Designing a minibinder against a YheU family protein

The surface that the binder covered took in the target's N-terminal loop, the helix that follows it, and a nearby pair of strands. It mixed nonpolar side chains with polar and acidic ones. The target was a YheU family protein from an unclassified Marinobacterium, and the binder was a 64-residue helical minibinder.

Target sequence: MIVPANMLSDDALRGMIEEFVTRDGTDYGEQEVSLEERVEEVREQILTGKALIMFDSKTETTTIIPAEDLAKIQQQNAEQASE

Starting binder: NPEEEERRRMRREFRKFVKQQYRVLSKRMSPEEIKEDFIKLARAIADNEEFFEDLERIVDEFFQ

Folding the sequences together gives this model.
Amino acid sequence: MIVPANMLSDDALRGMIEEFVTRDGTDYGEQEVSLEERVEEVREQILTGKALIMFDSKTETTTIIPAEDLAKIQQQNAEQASE
Amino acid sequence: NPEEEERRRMRREFRKFVKQQYRVLSKRMSPEEIKEDFIKLARAIADNEEFFEDLERIVDEFFQ
């Protein structure tokens, strides 16, 4: 399920991003990029349409993916559905 | 009925999403703020008023 991030309040969007970034753990610590800088980077990508928020109901988790990956998946699914 | 099954599937997914995201967002937002955001998402996800009302009901029931 795609989450339309442009409909979220700033607090909700930030909360979802922080959870995602901290779920993956220690990446920002090794590269000396702060949590706040990482969150702002992801937030900008989402608001400019470069990344999308998706909910995976099987794992019951929210993930953030590059928008180009979704377009490829949707294009493949549309071609398969027409068969 | 495939359309009813698809709507039931989407309602089930949305219900899971609401539950999972409330746990995440409740650490920093009030229930009222979170509910308002979920209603906005329901409006954006639904492709007609009847389906929006179904999703809105899911949100209302969760916050009872």

None of these binders was made or tested, so all structures and binding outcomes are predictions. A script chose the substitutions, always in the binder, and each trial was built on and compared with the best design so far, the current lead.

Trial 1 combined Glu13Tyr, Phe14Leu, Phe17Ala and Val24Lys in the first helix. Glu13 had hydrogen-bonded to target Ser57, both phenylalanines had touched target Met1, Phe17 had also reached target Val3 and Phe55, and Val24 had rested on target Glu19. The result was a large predicted loss, with no reliable placement of the binder. Removing the Phe17 ring plausibly hollowed out a hydrophobic contact, though its share could not be separated.

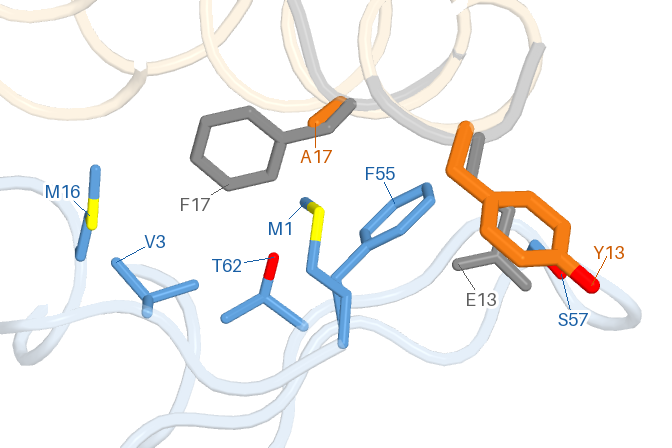
Glu13Tyr and Phe17Ala laid onto the earlier pose near target Met1, Val3, Phe55 and Ser57, with old side chains gray, new ones orange and target residues blue. Only one of the repeated predictions is pictured each time, with dashes for its possible hydrogen bonds; a bond that most other predictions lack is treated as absent in the text.

Trial 2 made Gln20Ser, Met29Phe, Asp37Phe and Leu41Val. Gln20 had hydrogen-bonded to target Thr62 and Asp37 to target Ser9. Met29, in a loop, had covered target Asp11 and Ala12, and Leu41, in the second helix, target Val3, Pro4 and Leu8. By the model, this variant was far less likely to bind. No dependable complex emerged, perhaps partly because phenylalanine cannot replace aspartate's hydrogen bonds.

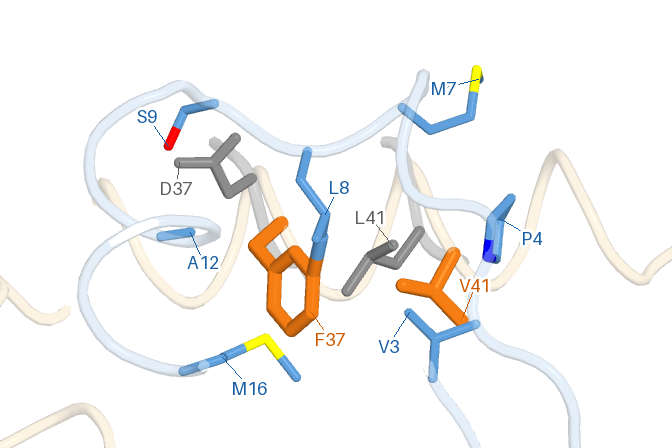
Asp37Phe and Leu41Val near target Val3, Pro4, Leu8 and Ser9.

Trial 3 revisited several of those contacts with Phe14His, Phe17Leu, Gln20Met and Leu41Lys, replacing the rings on target Met1, the partner of target Thr62 and the leucine on the target's N-terminal loop. A predicted loss followed. The binder shifted, with Leu17 reaching target Pro4 and Met7, Met20 spreading over nonpolar residues, and Lys41 hydrogen-bonding to the target backbone. These new contacts apparently did not repay the disturbed packing.

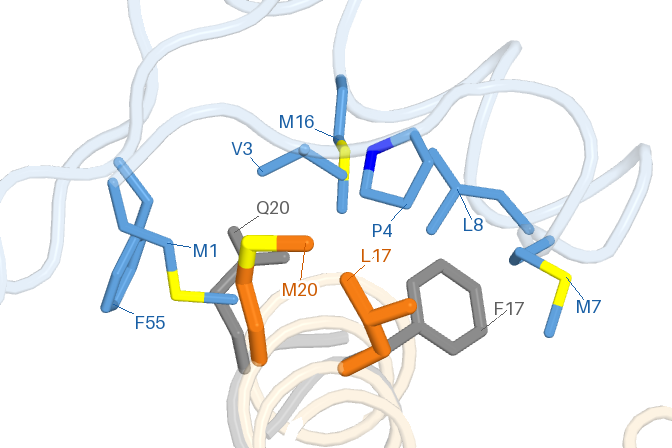
Phe17Leu and Gln20Met, with the old binder overlaid on the new pose, near target Met1, Val3, Met16 and Phe55.

Trial 4 paired Asn1Ser, at a terminus with no steady contact, with Glu13Ile, at the residue bonded to target Ser57. The model gave a predicted gain, and this became the current lead. Ile13 packed against target Met1, Phe55 and Ser57, and binder Met10 now met target Met1. A nonpolar side chain probably suited those neighbours better than a carboxylate, although the two substitutions were not tried separately.

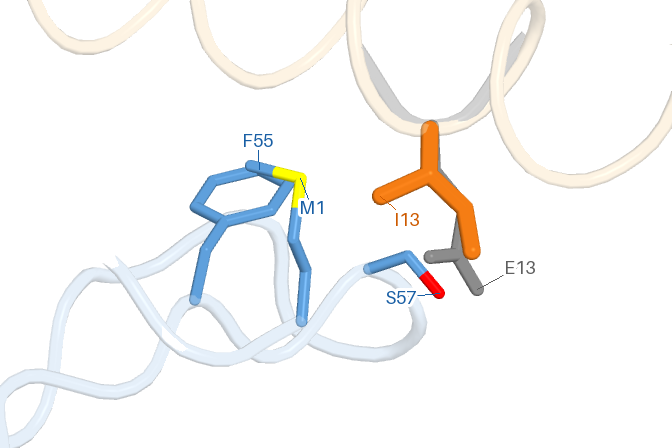
Glu13Ile beside target Met1, Phe55 and Ser57.

In trial 5, Phe14Ser removed a ring that now only grazed target Met1, and Leu25Met replaced a leucine lying on Ala12, Gly15 and Met16 of the target helix. The predicted loss was large, and the binder had no trustworthy position. Small alanine and glycine residues leave a shallow hollow that leucine may have fitted especially well, but Phe14 might also have supported the binder's fold.

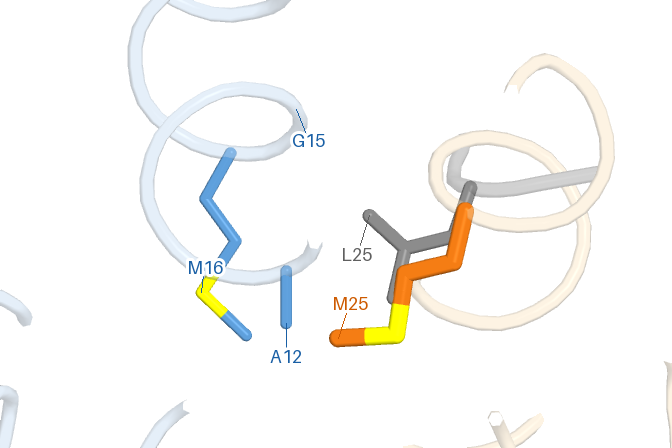
Leu25Met against target Ala12, Gly15 and Met16.

Trial 6 introduced Asp37Gln and Asp47Glu. Asp37 had bonded to the side chain and backbone of target Ser9, while Asp47 had no steady partner. Predicted binding was essentially unchanged, so the current lead stayed. Gln37 kept the Ser9 bonds and added one to the backbone of target Met7, suggesting that hydrogen bonding mattered more here than charge.

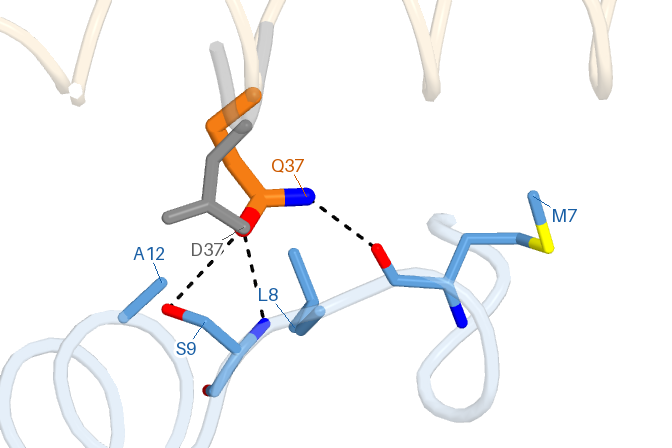
Asp37Gln near target Met7, Leu8, Ser9 and Ala12.

Trial 7 brought Leu25Asp and Arg28Ala. Leu25 had lain on the target helix, and Arg28 had formed a salt bridge with target Glu18 while sitting near the like-charged target Arg14. The variant was less likely to bind, by the model. It docked differently, and neither new residue kept a steady contact. Burying aspartate is costly, which may have driven this end of the helix away.

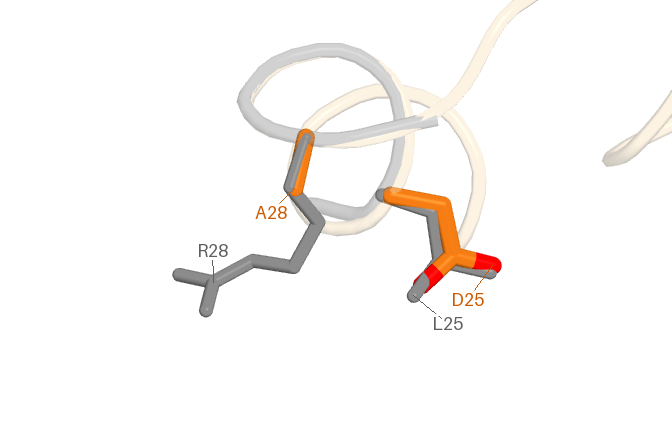
Leu25Asp and Arg28Ala, with the old binder overlaid on the new pose and no target residue near enough to draw.

Trial 8 comprised Met10Tyr, Ile13Leu, Gln20Leu and Leu41Met. Met10 and Ile13 had touched target Met1, Gln20 had contacted target Phe55 and Thr62, and Leu41 had covered target Val3, Pro4 and Leu8. Together they produced a predicted loss. Tyr10 and Met41 kept the same partners, but Leu13 no longer reached target Met1 and Leu20 could not hydrogen-bond. Either omission could have contributed.

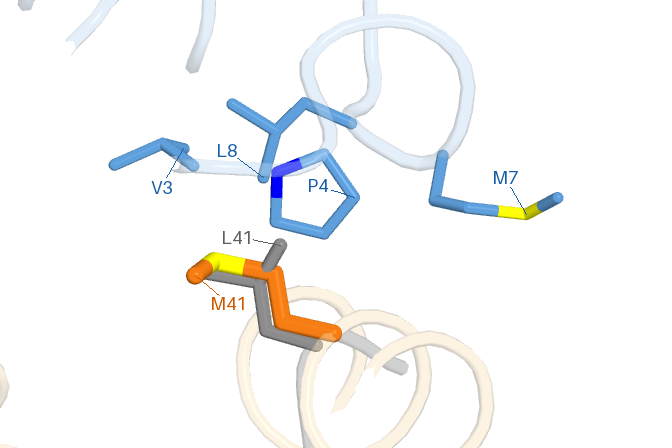
Leu41Met beside target Val3, Pro4, Met7 and Leu8.

Trial 9 applied Gln21Lys, Leu25Val, Arg28Glu and Lys40Val. Gln21 had packed on target Met16 and bonded to target Thr62, Leu25 and Arg28 had faced the target helix, and Lys40 had brushed target Met7. Binding became far less likely, by the model, which could not settle on a complex. Valine's shorter reach at 25 and a charge beside target Met16 were both possible causes.

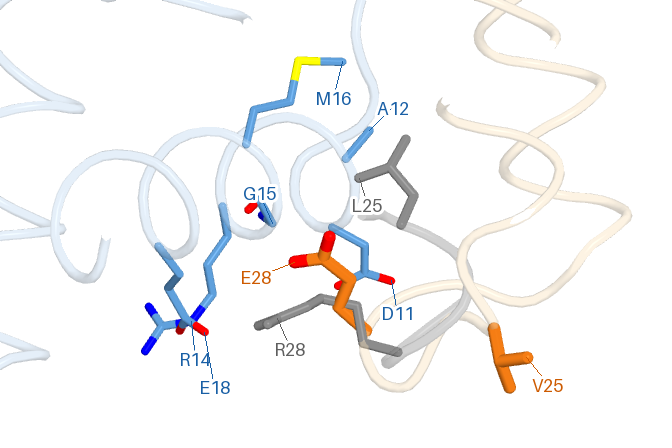
Leu25Val and Arg28Glu laid onto the earlier pose near target Ala12, Arg14, Gly15, Met16 and Glu18.

Trial 10 made Lys16Gln, where lysine had lain against target Phe55 and Glu60, and Met29Thr, where methionine had covered target Asp11 and Ala12. A large predicted loss resulted, without a credible docking. Lysine offers a long carbon chain to an aromatic ring and a positive tip to an acid, so glutamine may have been a poor match. Threonine also shortened the reach at 29.

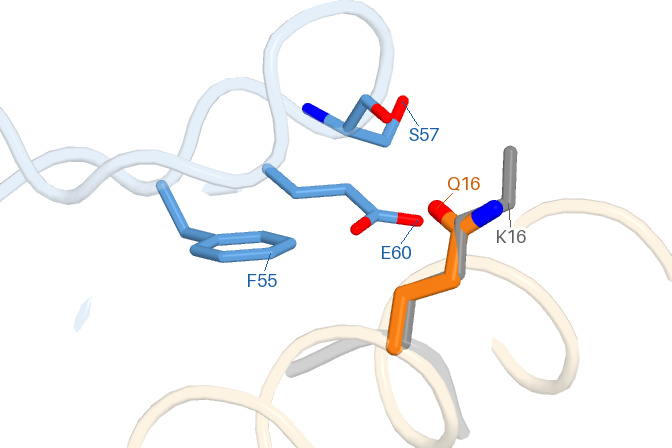
Lys16Gln near target Phe55, Ser57 and Glu60.

Trial 11 joined Arg23Pro, Ile39Leu, Lys40Val and Asp47Glu. Of the old residues, only Lys40 had touched the target, faintly, at Met7. This design was more likely to bind, by the model, and all four substitutions entered the current lead. Val40 packed on target Met7, and binder Phe17 gained target Met16. Better nonpolar packing was a reasonable explanation, but proline, which disrupts helical hydrogen bonding, could have reshaped the first helix too.

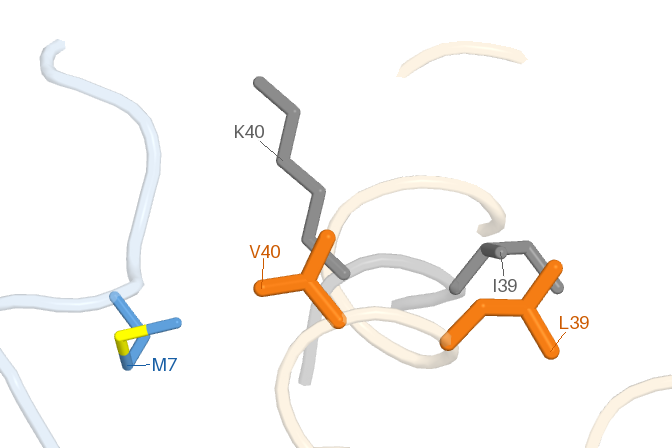
Lys40Val and Ile39Leu, with target Met7.

Trial 12 consisted of Gln21Asn, Val24Ile, Asp37Glu and Leu41Ile, at residues touching target Met16 and Thr62, Glu19, Ser9, and the N-terminal loop, respectively. The outcome was a predicted loss. Most contacts survived, but Asn21 missed target Met16 and binder Gln20 lost its bond to target Thr62. Small differences in shape may have added up, though the contacts identified no clear cause.

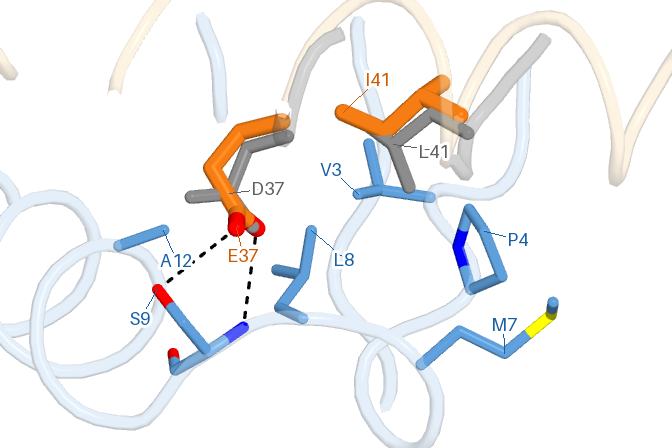
Asp37Glu and Leu41Ile near target Val3, Pro4, Leu8, Ser9 and Ala12.

Trial 13 used Arg9Glu, Lys16Gly, Leu25Thr and Arg28Glu. Arg9 had no steady contact, Lys16 had met target Phe55 and Glu60, Leu25 had filled the hollow on the target helix, and Arg28 had paired with target Glu18. The model rated it much less likely to bind and left its position uncertain. Glycine and threonine probably stripped packing from separate parts of the interface.

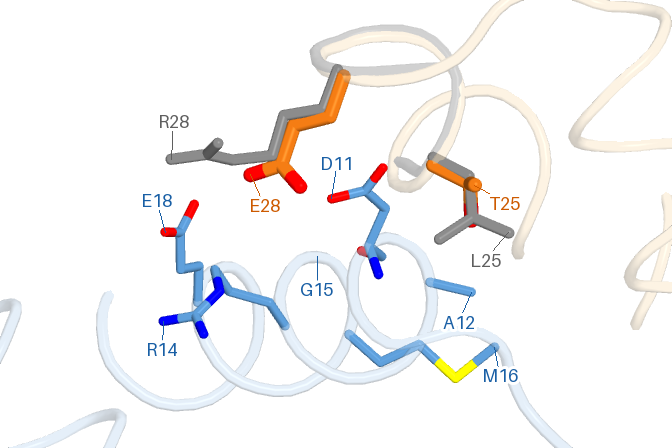
Leu25Thr and Arg28Glu laid onto the earlier pose near target Ala12, Arg14, Gly15, Met16 and Glu18.

Trial 14 made Arg7Asn in the binder's first helix and Asp60Glu in its third, where neither residue had a steady target contact. There was no appreciable predicted change, and the current lead remained. The replacements also stayed clear of the target, which likely explained the indifference.

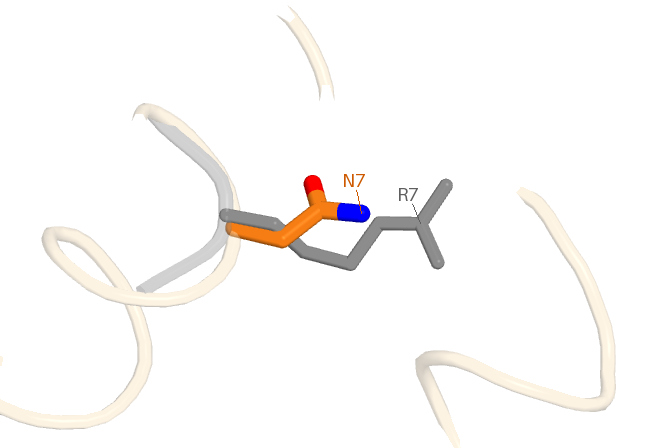
Arg7Asn, with no target residue near enough to draw.

Trial 15 grouped Met10Ala, Lys16Arg, Leu25Ala and Leu41Gln. The old residues had packed on target Met1, target Phe55 and Glu60, the target helix and the target's N-terminal loop, respectively. It brought a large predicted loss and no convincing complex. Arginine preserved the charge at 16, but the other substitutions removed so much hydrophobic surface that its own effect was unreadable.

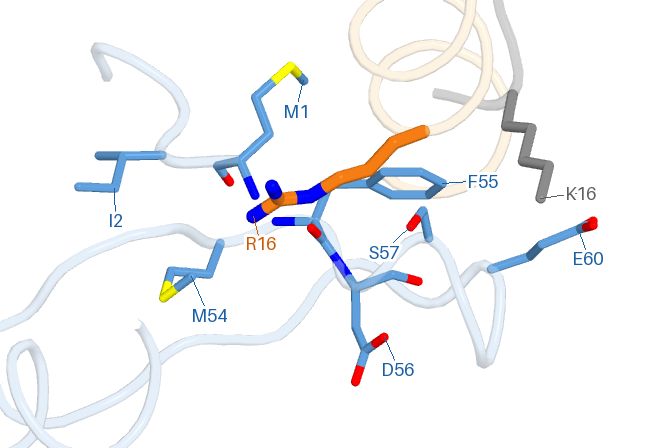
Lys16Arg laid onto the earlier pose near target Met1, Phe55, Ser57 and Glu60.

Trial 16 tried Lys16Tyr, beside target Phe55 and Glu60, and Val40Tyr, beside target Met7. By the model, binding was far less likely. Tyr16 kept target Phe55 but lost Glu60, while Tyr40 still touched target Met7. The missing positive charge or the added bulk may have been responsible, but such modest contact changes did not fully explain the drop.

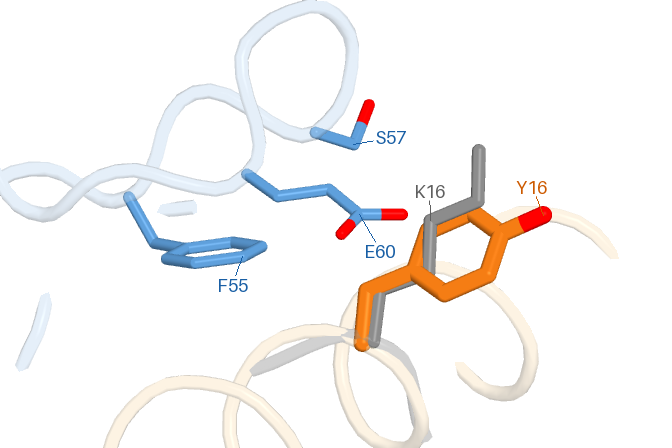
Lys16Tyr beside target Phe55, Ser57 and Glu60.

In trial 17, Met10Trp replaced a contact with target Met1, and Met29Ser replaced the cover over target Asp11 and Ala12. The pair gave a predicted loss. Trp10 still met Met1, but Ser29 only skimmed Asp11, and binder Asp37 lost its packing on target Ser9. Serine seemed too short for this edge, although tryptophan may have contributed.

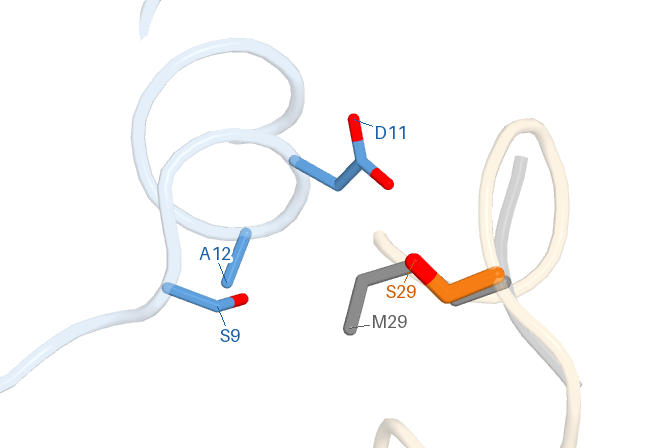
Met29Ser near target Ser9, Asp11 and Ala12.

Trial 18 combined Phe17Val, Gln20Lys, Leu25Tyr and Val40Asn. Phe17 had contacted target Met1, Val3, Met16 and Phe55, Gln20 target Phe55 and Thr62, Leu25 the target helix, and Val40 target Met7. This was another large predicted loss, with the docking unresolved. Valine probably underfilled its site, while tyrosine may have crowded the shallow one at 25.

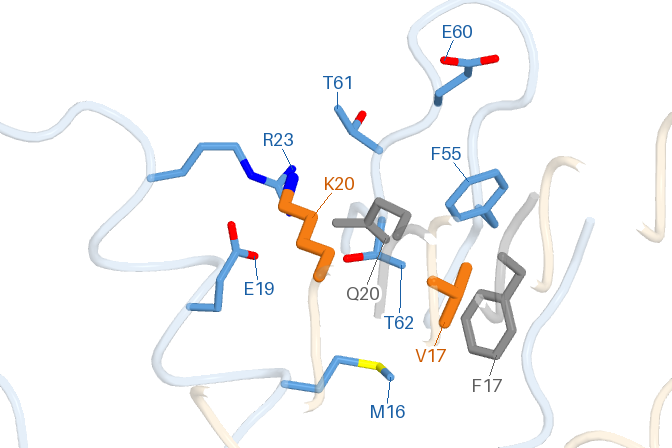
Phe17Val and Gln20Lys near target Met16, Phe55, Glu60 and Thr62.

Trial 19 made Ile13Val, Gln21Asn, Arg28Glu and Phe51Leu. Ile13 had packed on target Met1, Phe55 and Ser57, Gln21 had met target Met16 and Thr62, Arg28 had paired with target Glu18, and Phe51 had no steady contact. The set yielded a predicted gain and became the current lead. Val13 and Asn21 kept those partners, while Glu28 formed a salt bridge with target Arg14 despite nearby Glu18. Binder Lys16 bonded to the backbone of target Ser57, and binder Gln20 switched its bond from target Thr62 to Glu60. This rearranged polar network may have helped. Gln21Asn and Arg28Glu had both appeared in predicted losses, so their effects seemingly depended on, or were masked by, accompanying substitutions.

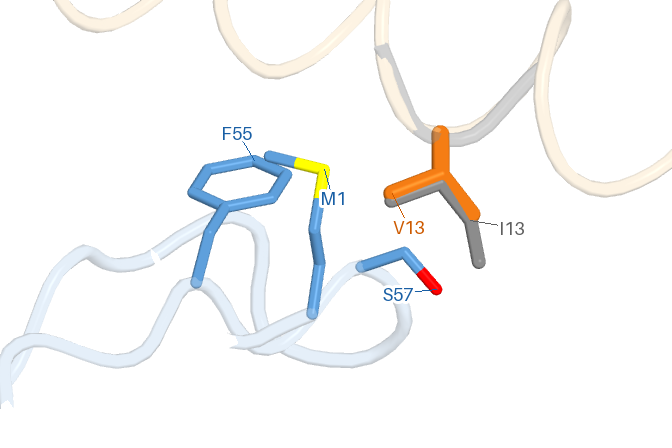
Ile13Val against target Met1, Phe55 and Ser57.

That design was the best overall. It carried the substitutions of trials 4, 11 and 19, had a confidently modelled interface, and was far more likely to bind than the start, by the model.

Final binder: SPEEEERRRMRRVFRKFVKQNYPVLSKEMSPEEIKEDFLVLARAIAENEELFEDLERIVDEFFQ

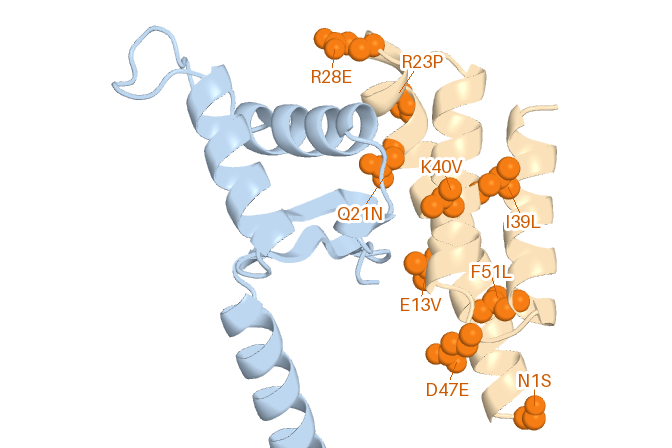
The final complex, with the target pale blue, the binder pale orange and side chains that differ from the start as orange spheres.

For this target, the predictions favored a hydrophobic centre: phenylalanine at binder position 17 among target Met1, Val3, Met16 and Phe55, leucine at 25 over target Ala12, Gly15 and Met16, and leucine at 41 on target Val3, Pro4 and Leu8. Around it they favored a branched nonpolar residue at 13, valine at 40 against target Met7, and methionine at 29. At the rim they favored lysine at 16 by target Phe55 and Glu60, amides at 20 and 21, and a hydrogen-bonding residue at 37 for target Ser9. Position 28 could pair with either target Arg14 or Glu18.

The predictions argued against shrinking the central side chains, putting charges in their place, or assuming that a similar residue would fit. Every variant that altered binder position 16, 17, 20, 25, 29 or 41 was a predicted loss, but none changed one of them alone, so the evidence for each was indirect.